Researcher: A phenylalanine on a strand of the target, an IS200/IS605 family transposase from Bacteroidota, sits among side chains from two helices of a 63-residue minibinder.

The target sequence is: MAYLKIWIHAVWGTKNRQPILKPPILNTICTHIAGNAKDKGIYIDRINGHDDHVHVLMLLKADLSIAKQIQLLKGESAYWANKNNLINGVFEWSAQYFAASVSNDKVNLVRNYIDRQQTHHQRRTFQEEYQIFLKGIGYIEGDFS

The starting binder is: SDDEEVETTIRLAIFAIRIADSMTEEERDLLQRLVNDLMEAKSKRQFKKRYKKLIRAVAKILS

Co-folded model of the target and the binder:
Amino acid sequence: MAYLKIWIHAVWGTKNRQPILKPPILNTICTHIAGNAKDKGIYIDRINGHDDHVHVLMLLKADLSIAKQIQLLKGESAYWANKNNLINGVFEWSAQYFAASVSNDKVNLVRNYIDRQQTHHQRRTFQEEYQIFLKGIGYIEGDFS
Amino acid sequence: SDDEEVETTIRLAIFAIRIADSMTEEERDLLQRLVNDLMEAKSKRQFKKRYKKLIRAVAKILS
């Protein structure tokens, strides 16, 4: 058996950005996803999120595509959340996700981001966050000291 | 710094997923590629160029 180590950072959101993952819901769903992943032999190094999204640092299993691995985690967790009435109403993820491979030299940086919960500035509206990214075009051209 | 660049890339990926329900399949595929490119940037110059490209693509989708 070949030794394969492919780090994946994946992110997915709730349907229509519904803020259904407020505490304690976030901790409950993340704990469940981690447990289900372990049962399936999927190594999750870190999982966290905020009101309307989850992001995961995990190793890709050698026998799965990225799409299939993410589908297994998303599908089972939504089913479980609805079966257990985790929220008042229907628990639904967006159909979309983003995923990127993470080089070995950036794995600790991604891990630290997930641990630090930098998104705790969550009082920003969607439009405020967008304006920050637009301003970043100008600041990225500035001096980095 | 590498920390700031990785954080910015992750925040952009999260922002892009938050508009996922308004994207066509082609737009989603483009943003996925641009996020990957940004994560793989090897220099500050390359990062800045790829950042601008990603933000402009997002702006077009939201226009």

How do they meet?

Modeller: That phenylalanine is the target's F98, covered by binder helices 1 and 2, while helices 1 and 3 meet a target helix around F133. The structures and all changes in binding here are computed, not measured. Each mutant is compared with the working design, the best so far.

Researcher: What does D2M do, at the start of binder helix 1?

Modeller: It is predicted to leave binding about the same, so the starting binder stays. Aspartate only grazes target L109, and methionine rests against target K106 and L109, but that brings no clear benefit.

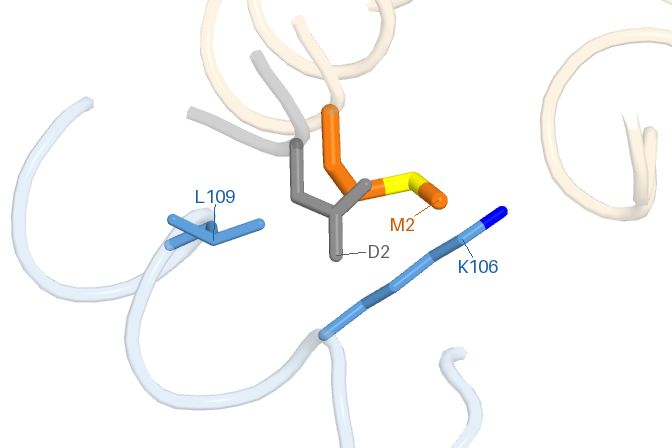
D2M beside target K106 and L109, with the old side chain gray, the new one orange and target residues blue. Here and below, any dashes link polar atoms that lie close in one sampled model; the description keeps to bonds found in a majority of the models.

Researcher: And A20D, further along that helix?

Modeller: This edit is predicted to diminish binding and is dropped. Alanine sits against target Q96, whereas the aspartate mutant cannot be placed reliably. A charge may be hard to accommodate there.

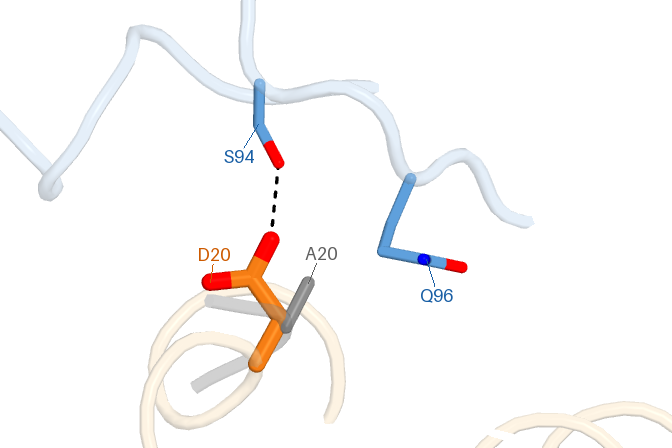
A20D with target S94 and Q96.

Researcher: What about A13M, in the middle of helix 1?

Modeller: A13M is predicted to boost binding greatly and enters the working design. Alanine hardly reaches target V11 and F98, while methionine lies across the target's strand residues H9, V11, F98, A99 and A100. Binder I14 loses contact with target V11, but the long, flexible side chain probably repays that by filling space alanine leaves empty.

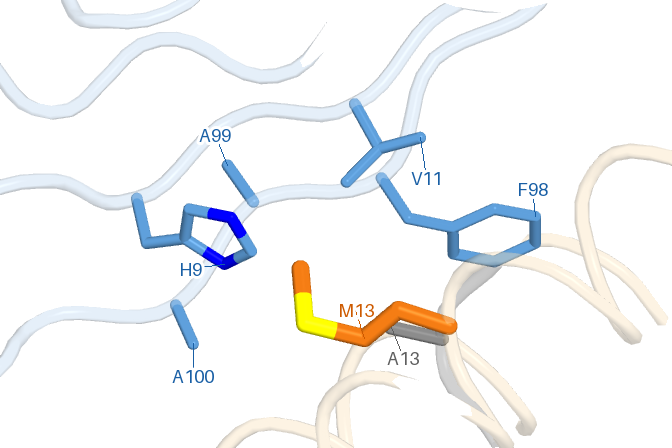
A13M with target H9, V11, F98, A99 and A100.

Researcher: How do R28M and L31A fare together in helix 2?

Modeller: Predicted binding is essentially unchanged, and neither is kept. Methionine retains arginine's packing against target Q96 and F98 but gives up hydrogen bonds to Q96 and the Y97 backbone. Binder A31 still touches target F98. Binder M13 loses contacts while V35 and N36 gain some, so the changes may cancel.

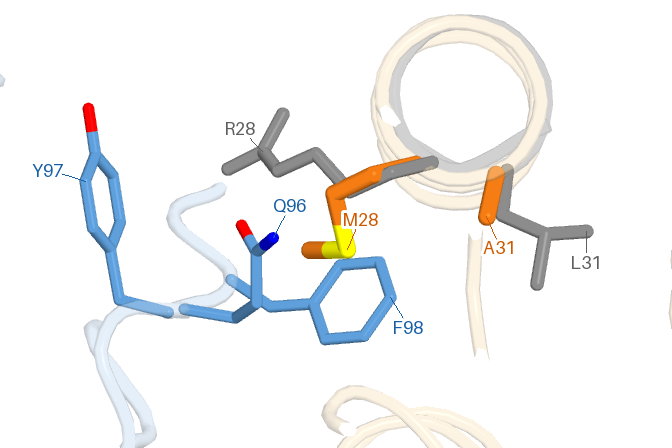
R28M and L31A with target Q96, Y97 and F98.

Researcher: What happens with D3N?

Modeller: It makes little difference to predicted binding, so D3 stays. Either side chain leans on target L109, suggesting that this helix 1 contact does not need the charge.

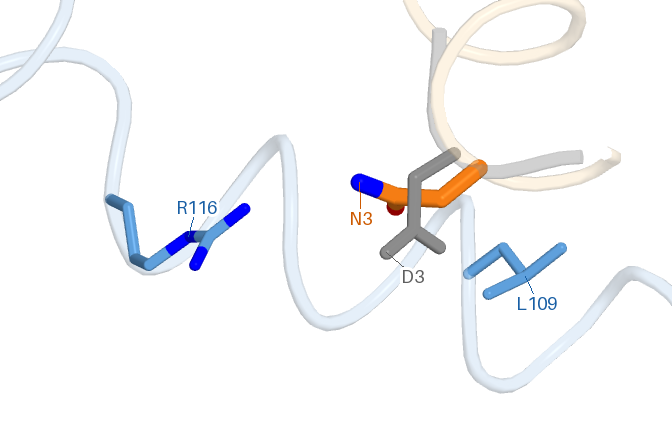
D3N with target L109 and R116.

Researcher: And I55Y with L62F, in helix 3?

Modeller: The pair is predicted to diminish binding sharply and is set aside. Isoleucine fits against target F133, L134 and I137, and tyrosine loses L134. Phenylalanine at 62 keeps target Y130 and adds F126. Meanwhile, binder R11 loses its salt bridge to target E129 and its contact with F133. The larger rings may disturb how the helices fit, though neither can be blamed alone.

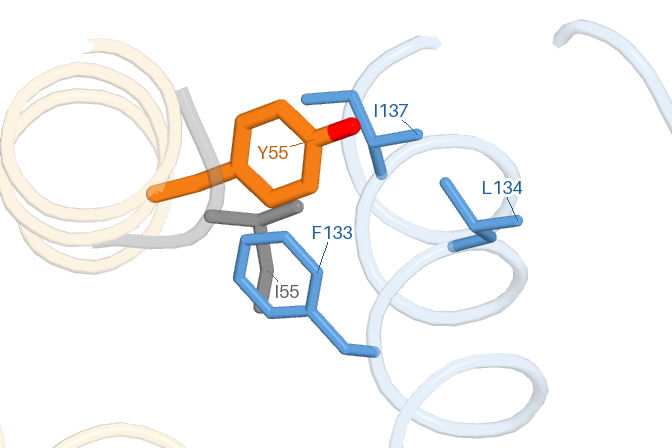
I55Y with target F133, L134 and I137.

Researcher: What about A16V in helix 1 with V58E in helix 3?

Modeller: This mutant is predicted to diminish binding greatly, so neither edit is kept. Valine at 16 lacks alanine's steady contact with target F98, and binder M13 loses target A99 and A100. Position 58 only brushes target Y130 either way. Valine's branching suits a helix less well, and glutamate puts a charge in a nonpolar position, so either could contribute.

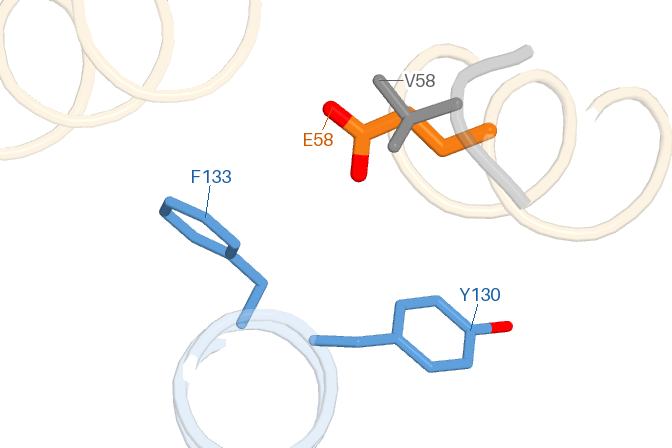
V58E with target Y130 and F133.

Researcher: Suppose A16S comes with A20M.

Modeller: Together they are predicted to diminish binding, and both alanines stay. Serine still meets target F98, and methionine reaches F98 as well as Q96. However, binder I17 loses target F98 and binder M13 loses target A99. Crowding around the ring is one possibility, but the two effects cannot be separated.

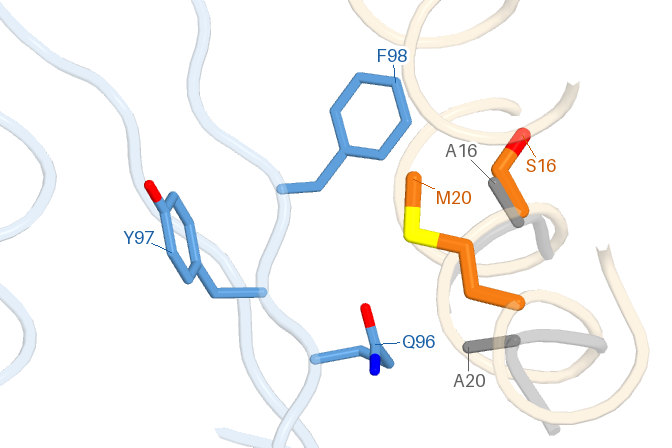
A20M and A16S with target Q96, Y97 and F98.

Researcher: What does L12Q do in helix 1?

Modeller: It is predicted to diminish binding severely and is discarded. Leucine lies against target F133, and with glutamine no reliable arrangement of the complex emerges. A polar amide probably substitutes poorly beside that aromatic ring.

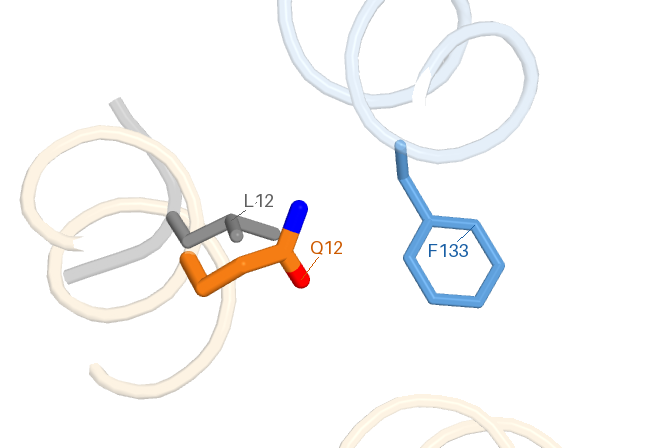
L12Q with target F133.

Researcher: How about I14E in helix 1 with A59E in helix 3?

Modeller: The combination is predicted to diminish binding and is not carried forward. Isoleucine touches target H53, whereas glutamate hydrogen bonds to target H53, H55 and Y113. Position 59 goes from skimming target Y130 to resting on L134. Binder V6 loses target V110, and binder R28 loses its hydrogen bond to target Q96. The new bonds may not repay the cost of taking charges out of water.

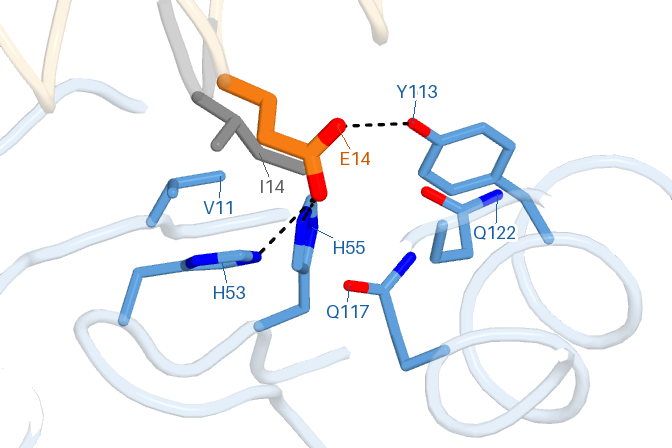
I14E with target V11, H53, H55, Y113, Q117 and Q122.

Researcher: And D2M paired with V58I?

Modeller: This pair is predicted to boost binding, and both join A13M in the working design. Methionine removes a negative charge near target D105 and settles against target K106 and L109. Isoleucine, like valine, scarcely reaches target Y130. D2M alone is neutral in the starting binder, so the gain could reflect V58I, the presence of M13 or the combination; the contacts do not decide it.

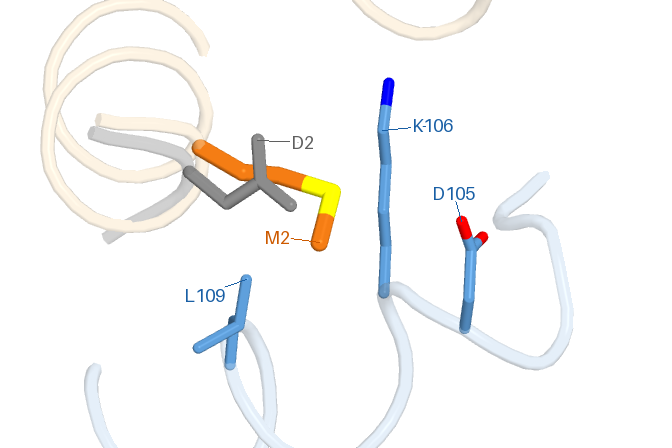
D2M with target D105, K106 and L109.

Researcher: What about A41G, in the loop after helix 2, with K52Q in helix 3?

Modeller: They are predicted to diminish binding greatly and are dropped. The backbone hydrogen bond from position 41 to target K106 disappears. Lysine's packing on target I137 and E141 gives way to glancing contact with Y139 and F144. The binder also shifts, with its V6 and I10 leaving target V110. A looser loop or the lost lysine contacts could be responsible.

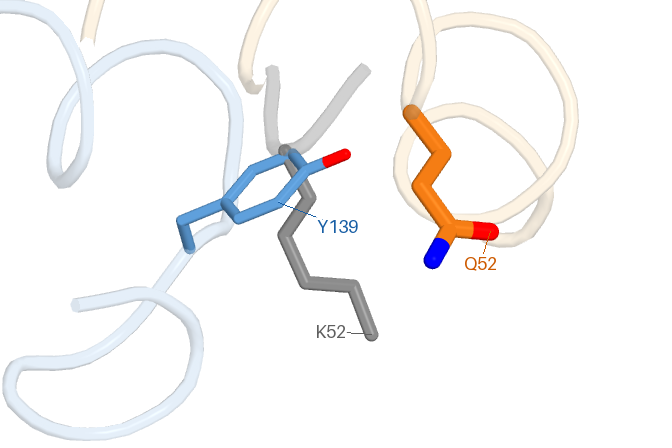
K52Q with target Y139, the old binder laid onto the new pose.

Researcher: What does E40N do at the end of helix 2?

Modeller: E40N is predicted to boost binding, and the working design takes it. Glutamate makes only faint contact with target S101 and K106. Asparagine hydrogen bonds to both the backbone and side chain of S101, and binder N36 now does too. An amide can donate as well as accept hydrogen bonds, which plausibly suits this strand end.

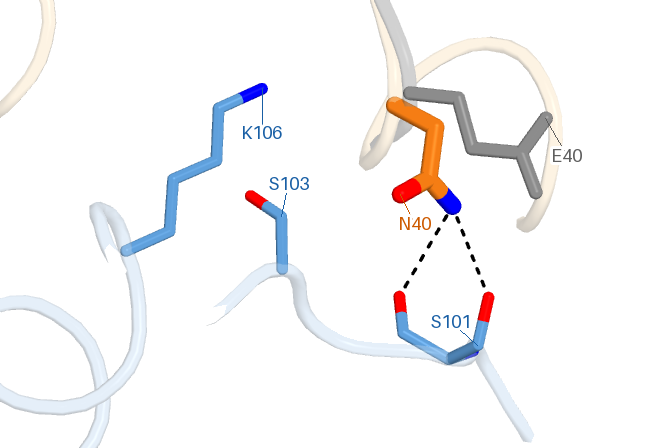
E40N with target S101, S103 and K106.

Researcher: And A16L on its own?

Modeller: Binding is predicted to hold steady, so alanine stays. Both residues touch target F98. Binder I17 loses target Q96, and binder R18 trades its salt bridge with target D52 for contact with F126. Since leucine is tolerated, size alone is unlikely to explain the mutant containing A16V.

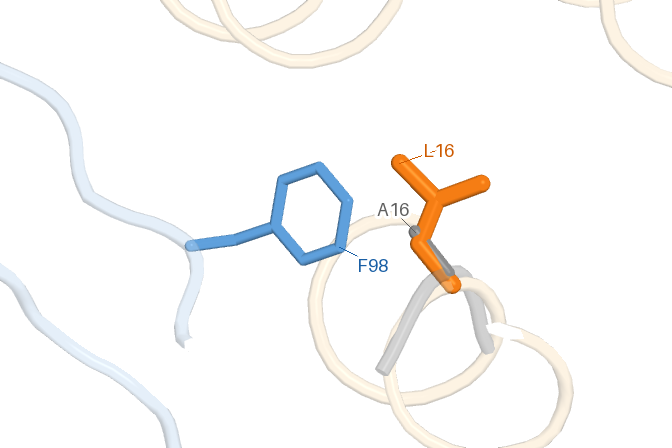
A16L with target F98.

Researcher: What comes of K48E in helix 3?

Modeller: The charge reversal leaves predicted binding much as it is and is not kept. Lysine rests on target I140, while glutamate finds no stable partner. Binder R11, L12 and Y51 lose interactions with target F133 as binder I58 gains one, which may partly compensate.

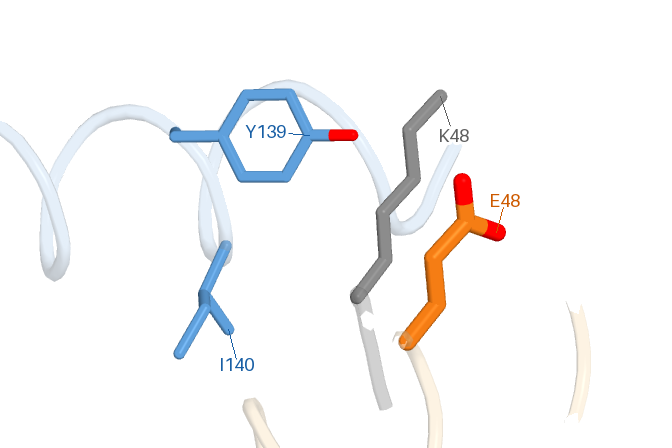
K48E with target Y139 and I140.

Researcher: And R18M in helix 1?

Modeller: No appreciable change in binding is predicted, so arginine remains. Methionine still lies against target R17 but loses the hydrogen bond to it and the salt bridge to target D52. Those polar links appear dispensable.

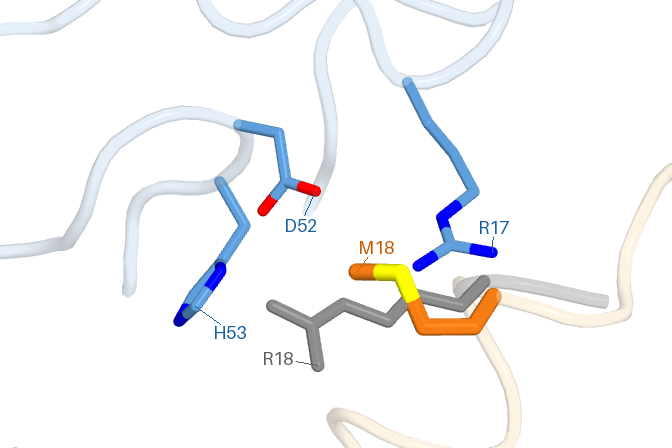
R18M with target R17, D52 and H53.

Researcher: Which design ranks highest overall?

Modeller: The one carrying D2M, A13M, E40N and V58I. Together these edits are predicted to boost binding greatly over the start, and the interface is modelled with confidence.

Its sequence is: SMDEEVETTIRLMIFAIRIADSMTEEERDLLQRLVNDLMNAKSKRQFKKRYKKLIRAIAKILS

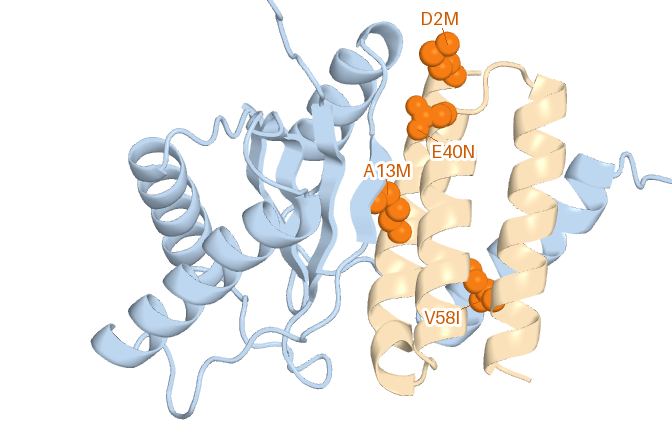
The final complex, with the target pale blue, the binder pale orange and side chains that differ from the start as orange spheres.

Researcher: So what does this target want from a binder?

Modeller: The predictions favor a nonpolar helix 1 face, most clearly a long side chain such as methionine at 13, beside I10 and I17, covering the target strands around V11 and F98. Binder L12, F15, Y51 and I55 supply nonpolar and aromatic surface around target F133. At the edge, they favor an amide at binder position 40 for target S101, and M2 and I58 as a pair.

They disfavor glutamine at binder position 12 and aspartate at 20. The pairs to avoid, with individual blame unresolved, are I55Y with L62F, A16V with V58E, A16S with A20M, I14E with A59E, and A41G with K52Q. The original charges at binder positions 3, 18 and 48 seem to matter little. Overall, the predictions favor closely fitting nonpolar side chains at the centre and neutral hydrogen bonding at the strand end.